Changes to a minibinder against a bacterial Xcc1710-like domain-containing protein

The binder covered a surface made of the target's N-terminal segment, a nearby strand and one face of a helix. This part of the target, a bacterial Xcc1710-like domain-containing protein, offered exposed backbone among nonpolar, polar and charged side chains.

Target sequence: MKFHLADDAGLNLFTGYDIDYVAVNHQHYQASLIVLPDRIVETWPPQSFAALGAAHFEAILEFMPEIVLLGTGSTLRFPHPRLTDALIRAYIGVEVMDTPAACRTYNILASEGRKVAAALLLG

Starting binder sequence: GGFEIDEEKIEEIADLLEEQISDDEEIISRLVPLEEGKYVTATLFKKDGEWYLRIIPFGEKDEDEENQ

Modelled complex:
């Protein structure tokens, strides 16, 4: 098959990570955030898994994604099911994984044109 | 930061995605592992009658090897 190499897609895609940051399009972010293909929300408040509350997930509704990937930091942790009720009732999928896995999964889904939101905790 | 991918590897990635894309699909994306724990997200897609391959490097602790 004959193909062209594409320039940047104009999407937010992860290009790396470490314990205290993630990189989106080579820009480093060192605090919790939500990454969507068309925007980055740096003001998402929870800075640790213990700080997660239902309102933090409810805030994601305004973006109406198909699926939310919750990155829980360097280790996998499961939020109480009550915290994600608003997303589930809106028929928005929620997948919980450590943050490195969330970055990898996000890149696949976003690259295929899915409306995915990566809600990431660091550390 | 990132890493370079040579033309031979780019062609191998394109062949891999071409083998996996169905006749009725116009986009496919895959995480393709490279040596040394480095990866790319590769997307093969059709736009305006032409095929394109996009490759986005992704690696642990990788943003710039010389700057930590």
């Amino acid at each position: 098959m004959k193909f062209h190499l594409a320039d940047d897609a104009g999407l937010n895609l992860f290009t790396g990570y470490d314990i205290d940051y993630v990189a989106v399009n080579h820009q480093h972010y060192q605090a919790s955030l939500i990454v969507l293909p068309d925007r980055i929300v740096e003001t998402w408040p929870p800075q640790s898994f213990a700080a997660l509350g239902a309102a933090h997930f409810e805030a994601i509704l305004e973006f109406m994604p198909e699926i939310v990937l919750l990155g829980t930091g360097s280790t996998l942790r499961f939020p109480h099911p009550r915290l994600t009720d608003a997303l589930i009732r809106a028929y928005i999928g929620v997948e919980v994984m450590d943050t490195p896995a969330a970055c990898r999964t996000y890149n696949i889904l976003a690259s295929e044109g899915r409306k995915v939101a990566a809600a990431l905790l660091l550390g | 930061g990132g890493f370079e991918i040579d033309e031979e590897k780019i062609e191998e990635i394109a062949d891999l995605l071409e083998e996996q894309i169905s006749d009725d699909e116009e986009i496919i994306s895959r995480l393709v592992p490279l040596e040394e724990g480095k990866y790319v997200t590769a997307t093969l897609f059709k736009k305006d009658g032409e095929w394109y391959l996009r490759i986005i490097p992704f690696g642990e602790k990788d943003e710039d090897e010389e700057n930590q």

The 68-residue binder began with its first helix against target Met1, Phe3 and Leu5. Its first and second strands faced the target helix between Arg104 and Glu112, while its third ran past target His4 and Ala6 toward Tyr17. All structures and effects on binding described here were computed, not measured in experiments. Each round made one or more changes to the running best binder, initially the starting design.

Round 1. With valine in place of Gly59, in the binder's third strand, the modelled interaction became much stronger. Glycine had only grazed target Thr15, Gly16 and Tyr17, whereas valine formed backbone hydrogen bonds with Thr15 and Tyr17. Valine favors an extended conformation and probably steadied the pairing of the strands. Binder Glu60 also gained a salt bridge with target Arg104, and binder Arg54 reached target Asp7 and Asp8. The change was carried forward.

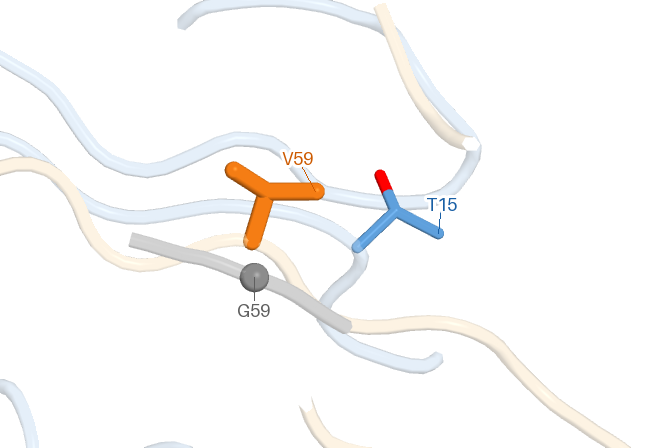
Valine (orange) in place of binder Gly59 (gray), beside target Thr15 (blue). Only one of the repeated predictions is pictured each time, with dashes for its possible hydrogen bonds; the text counts only contacts that most of the models share.

Round 2. Lysine in place of Asp48 and glycine in place of Val59 greatly reduced predicted binding. Loop position 48 had no lasting contact with the target in either form. Glycine gave up the backbone bonds to target Thr15 and Tyr17, and the salt bridge from binder Glu60 to target Arg104 disappeared, making the reversal at 59 the likely cause. Neither change was kept.

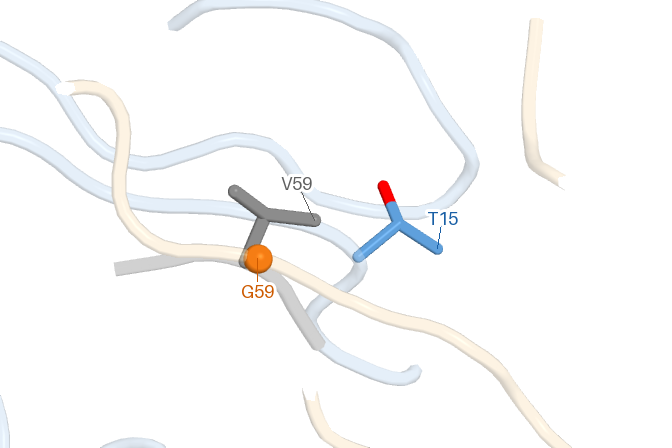
Glycine in place of binder Val59, beside target Thr15.

Round 3. The third strand received leucine in place of Tyr52 and glutamine in place of Pro57, and the modelled interaction weakened. Tyrosine had rested against target His4 and Ala6, but the smaller leucine reached only His4, which also lost its hydrogen bond from binder Glu50. Position 57 stayed at the fringe of target Phe14 and Thr15. Losing the broad aromatic ring may therefore have mattered more. The running best stood.

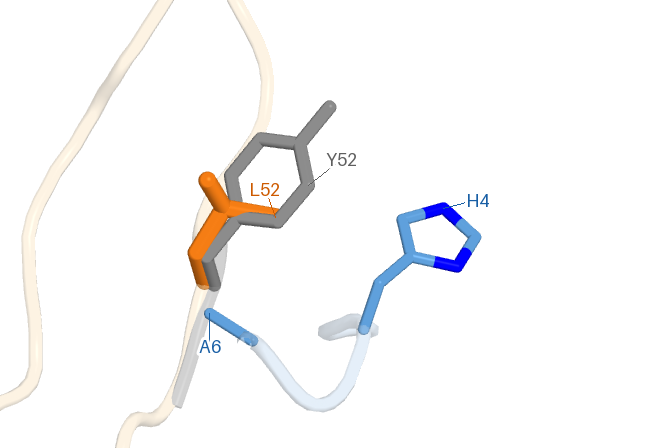
Leucine in place of binder Tyr52, with target His4 and Ala6.

Round 4. Glutamate in place of Tyr39 and asparagine in place of Val59 left predicted binding about the same. On the second strand, glutamate retained contact with target Arg104 and added a salt bridge to it. Asparagine preserved the backbone bonds to target Thr15 and Tyr17, so that pairing did not require valine. Lost contacts with target Ile108 and Asp7 may have offset any gain. The pair was not adopted.

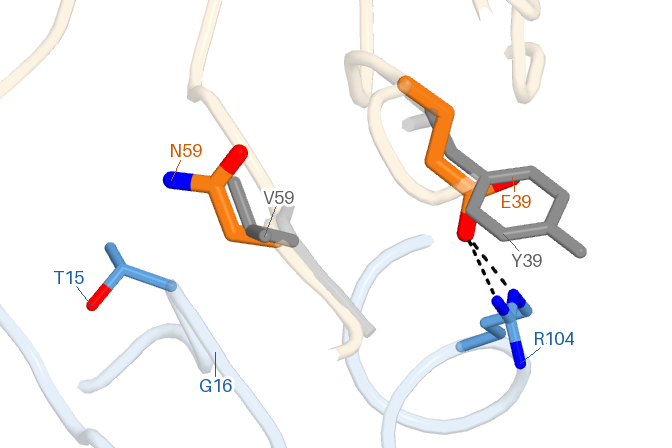
Asparagine in place of binder Val59 and glutamate in place of Tyr39, with target Thr15, Gly16 and Arg104.

Round 5. Asparagine in place of Glu50 and tryptophan in place of Phe58, both in the third strand, made the modelled interaction much weaker. Asparagine touched target His4 without glutamate's hydrogen bond. Tryptophan met the same target residues as phenylalanine, Phe14 through Tyr17 plus Cys103 and Arg104. The larger ring may have fitted poorly between strand and helix, but the contacts did not clearly explain so large a loss. Both changes were dropped.

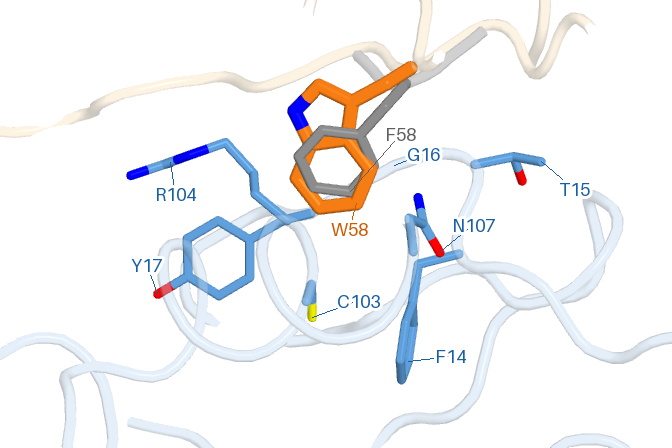
Tryptophan in place of binder Phe58, among target Phe14 through Tyr17, Cys103, Arg104 and Asn107.

Round 6. With lysine in place of Thr41, serine in place of Lys61 and leucine in place of Asp62, predicted binding fell sharply. Second-strand Thr41 had lain against target Asn107 and Ile108, while loop residue Lys61 had bonded to the backbone of target Tyr17 and touched Asp18. None of the new residues held a stable contact. The binder shifted, its own Phe3 pairing with target Tyr17 and its first strand losing contacts with target Glu112. The changes were discarded.

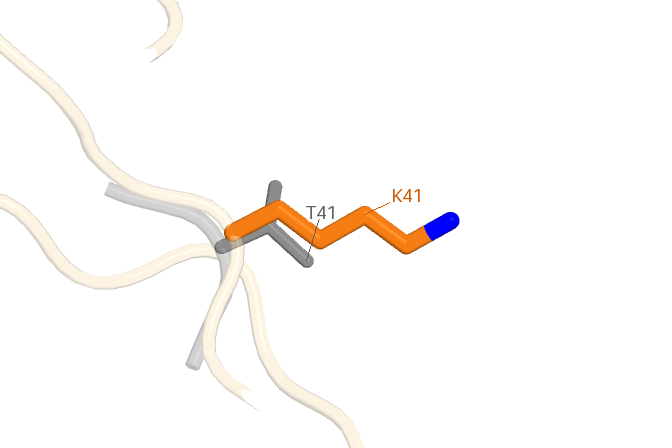
Lysine in place of binder Thr41, with the old binder overlaid on the new pose.

Round 7. Aspartate in place of Thr41, on its own, greatly weakened the modelled interaction. Threonine's contacts with target Asn107 and Ile108 gave way to marginal ones with Arg104 and Asn107. Binder Ser29 lost its hold on target Glu112, as did binder Leu31 on target Ile108, and new contacts from binder Arg54 did not compensate. A charged group probably sat poorly so close against the target helix. Threonine stayed.

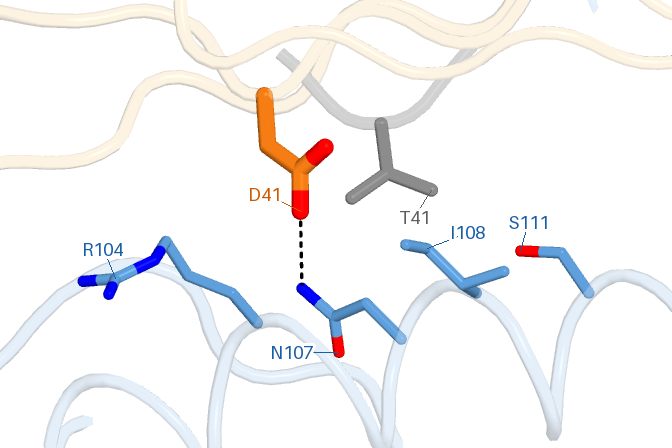
Aspartate in place of binder Thr41, facing target Arg104, Asn107, Ile108 and Ser111.

Round 8. Leucine in place of Ile28, asparagine in place of Phe58 and alanine in place of Val59 brought a large reduction in predicted binding. Position 28 remained peripheral to target Glu112. Asparagine hydrogen-bonded to target Asn107 but abandoned the ring's contacts with Phe14 through Tyr17 and Cys103. Alanine lay against that strand without valine's backbone bonds. Both losses plausibly contributed, despite new bonds from binder Glu60 and Lys61. Nothing was carried forward.

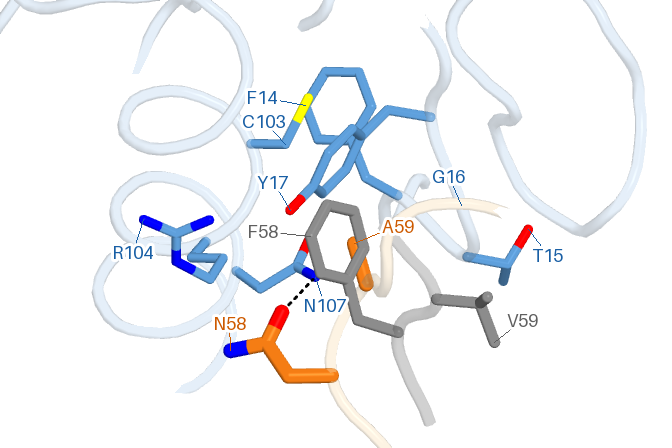
Asparagine in place of binder Phe58 and alanine in place of Val59, with target Phe14 through Tyr17, Cys103, Arg104 and Asn107.

Round 9. With arginine in place of Gly1, the modelled interaction was essentially unchanged. The binder's first residue went from brushing target Thr15 to brushing His26, and the long, positive side chain apparently found no firm partner. The running best kept glycine.

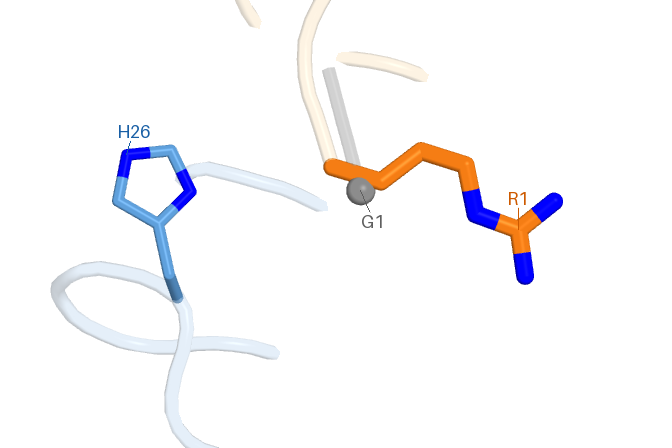
Arginine in place of binder Gly1, near target His26.

Round 10. Asparagine in place of Ile27 and histidine in place of Ile28, in the first strand, reduced predicted binding. Ile27 had leaned on target Glu112, whereas asparagine only skimmed Ser111 and Glu112. Position 28 stayed marginal. Binder Thr43 also lost target Ser111, and binder Arg54 lost target Asp7 and Asp8, suggesting that the strand-favoring isoleucines had helped position the sheet. Both were retained.

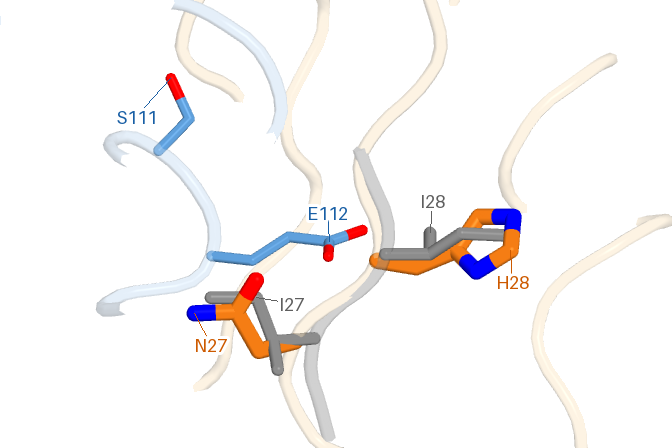
Asparagine in place of binder Ile27 and histidine in place of Ile28, with target Ser111 and Glu112.

Round 11. Asparagine in place of Phe45 made little difference to predicted binding. The second-strand ring had touched target Ala6, while asparagine made no persistent contact. The ring seemed dispensable, perhaps because binder Tyr52 and Leu53 also engaged that alanine. The change was not kept.

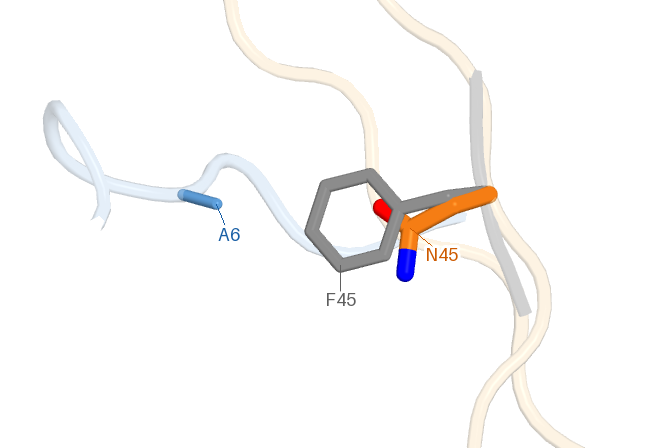
Asparagine in place of binder Phe45, near target Ala6.

Round 12. Phenylalanine in place of Leu31 and glutamate in place of Asp62 strengthened the modelled interaction. Like leucine, the first-strand phenylalanine lay against target Arg104 and Ile108, and its wider face may have covered their nonpolar portions better. Position 62 still hardly reached target Asp18. Binder Thr41 gained a hydrogen bond to target Asn107 while leaving Ile108, and binder Tyr39 and Arg54 each lost some contact. Both changes entered the running best, their separate effects unknown.

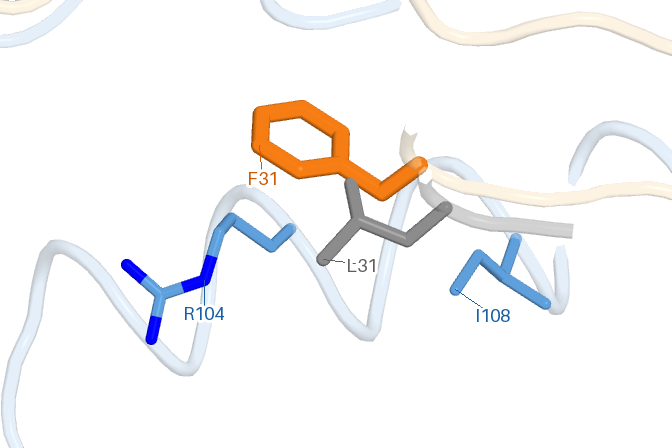
Phenylalanine in place of binder Leu31, with target Arg104 and Ile108.

Round 13. With serine in place of Gly1, alanine in place of Ser29 and leucine in place of Ile55, predicted binding improved. The previously free first residue settled against target His26. First-strand Ala29 kept serine's contacts with target Ile108 and Glu112, including the hydrogen bond from its own backbone, so the hydroxyl appeared unnecessary. Next door, binder Arg30 gained a salt bridge with target Glu112. Position 55 stayed clear of the target. All three changes were carried forward, with none individually credited.

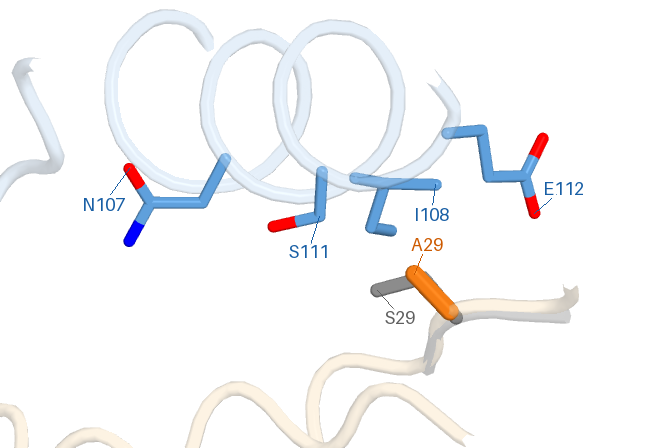
Alanine in place of binder Ser29, facing target Asn107, Ile108, Ser111 and Glu112.

Round 14. Threonine in place of Ala29 and alanine in place of Phe31 gave a weaker modelled interaction. Threonine added a hydrogen bond to target Glu112, but binder Arg30 lost its salt bridge there. Alanine at 31 no longer reached target Arg104 and scarcely met Ile108. Binder Tyr39, Phe58 and Glu60 picked up contacts with that arginine, apparently too little to make up for the losses. The running best was left alone.

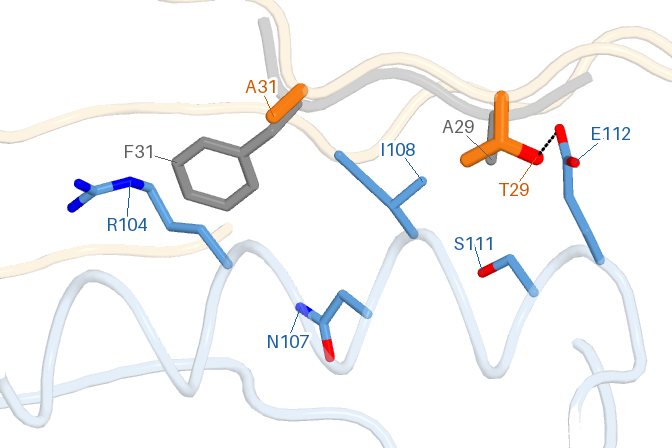
Threonine in place of binder Ala29 and alanine in place of Phe31, with target Arg104, Asn107, Ile108, Ser111 and Glu112.

Round 15. Methionine in place of Leu16, isoleucine in place of Thr41 and threonine in place of Val59 greatly reduced predicted binding. Helix position 16 remained out of contact, and Thr59 preserved the backbone bonds to target Thr15 and Tyr17. Isoleucine still touched target Asn107 but lacked the hydroxyl to bond with it, and binder Thr43 lost target Ser111. This pointed toward position 41 without isolating it. All three changes were dropped.

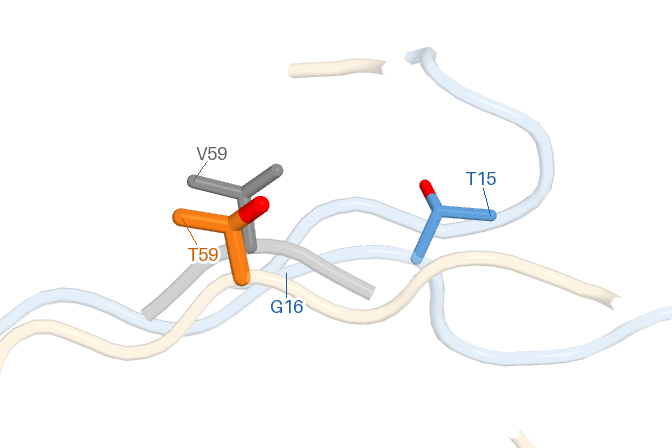
Threonine in place of binder Val59, beside target Thr15 and Gly16.

Round 16. With valine in place of Ile10, isoleucine in place of Glu18 and valine in place of Ile56, the modelled interaction held roughly steady. In the binder's helix, the shorter Val10 lost target Phe3 and nearly lost Leu5, while Ile18 touched target Met1 without the former hydrogen bond. Third-strand Val56 made firmer contact with target Leu13, possibly balancing those losses. The changes were not adopted.

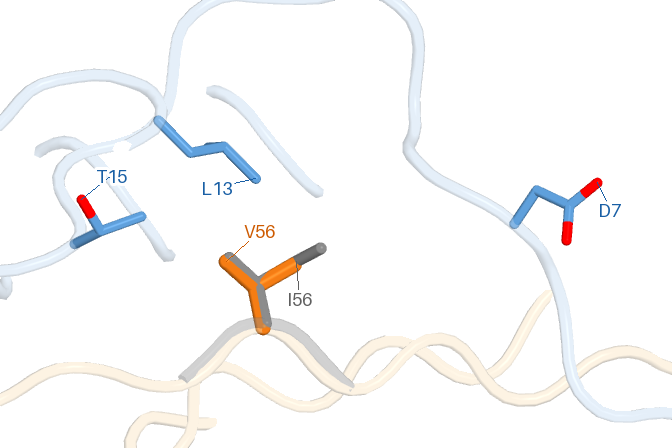
Valine in place of binder Ile56, with target Asp7, Leu13 and Thr15.

Round 17. Glycine in place of Val59, this time alone, reduced predicted binding. The backbone bond to target Thr15 survived, but that to Tyr17 was lost, although binder Glu60 gained a hydrogen bond to the same tyrosine. Flexible glycine again seemed to support the strand pairing less well, and valine remained.

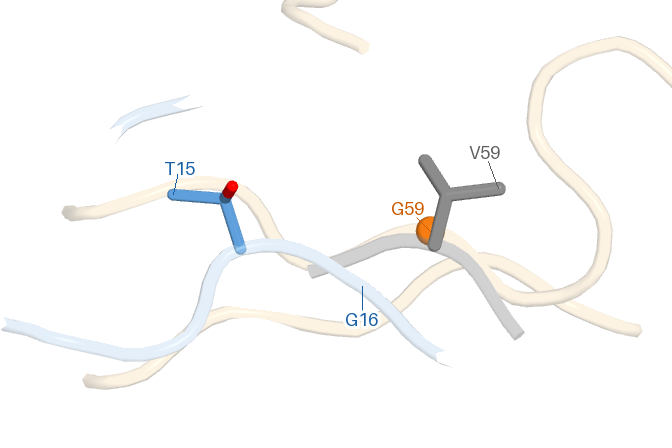
Glycine in place of binder Val59, beside target Thr15 and Gly16.

Round 18. Histidine in place of Ser1, histidine in place of Arg54 and valine in place of Pro57 left the modelled interaction much weaker. Position 1 loosened from target His26. Arg54 had touched target Asp8 and Ala9 and bonded to the Asp8 backbone, whereas histidine met Ala6, Leu13 and Thr15 and bonded to the Phe14 backbone. Valine lost proline's faint contacts. Further losses at target Ile108, Tyr17 and Asp18 suggested a wider disturbance, and none of the changes was kept.

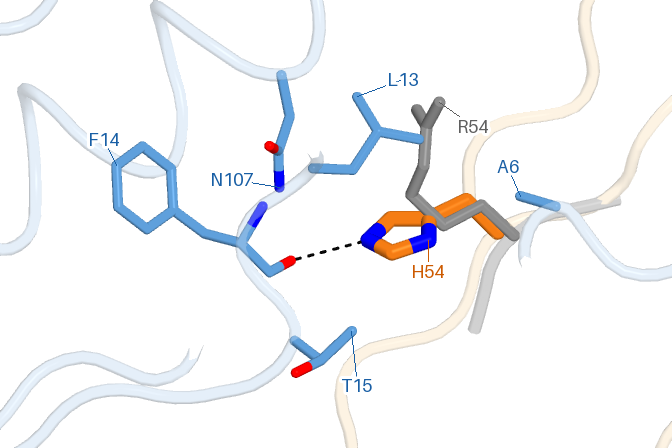
Histidine in place of binder Arg54, with target Ala6, Leu13, Phe14, Thr15 and Asn107 and the old binder overlaid on the new pose.

The best design overall came from round 13, with predicted binding greatly improved over the start. It carried serine in place of Gly1, alanine in place of Ser29, phenylalanine in place of Leu31, leucine in place of Ile55, valine in place of Gly59 and glutamate in place of Asp62.

Final binder sequence: SGFEIDEEKIEEIADLLEEQISDDEEIIARFVPLEEGKYVTATLFKKDGEWYLRLIPFVEKEEDEENQ

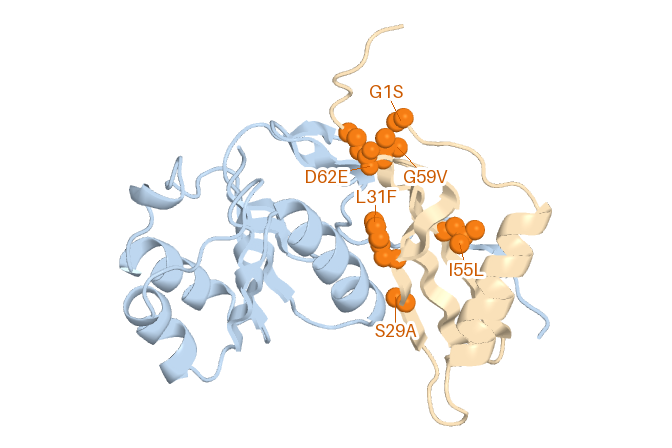
The final complex, with the target pale blue, the binder pale orange and side chains that differ from the start as orange spheres.

Against this target, the predictions favored a third strand that paired with exposed backbone: binder Trp51 and Leu53 along target His4 to Ala6, and binder Val59, followed by loop residue Lys61, along target Thr15 to Tyr17. Valine over glycine at 59 was the clearest gain, while positions 51 and 53 were never varied. Combined changes also suggested keeping binder Tyr52 aromatic, Arg54 long enough to reach target Asp8, and Phe58 between the target's strand and helix.

Facing the target helix, the predictions favored small, uncharged threonine at binder position 41, able to bond with target Asn107. Less certainly, they favored isoleucine at 27, alanine at 29 and phenylalanine at 31, covering target Arg104, Ile108 and Glu112. They argued directly against glycine at 59 and aspartate at 41. Lysine or isoleucine at 41, tryptophan or asparagine at 58, alanine at 31 and polar residues at 27 and 28 also looked best avoided, though each was tried only alongside other changes.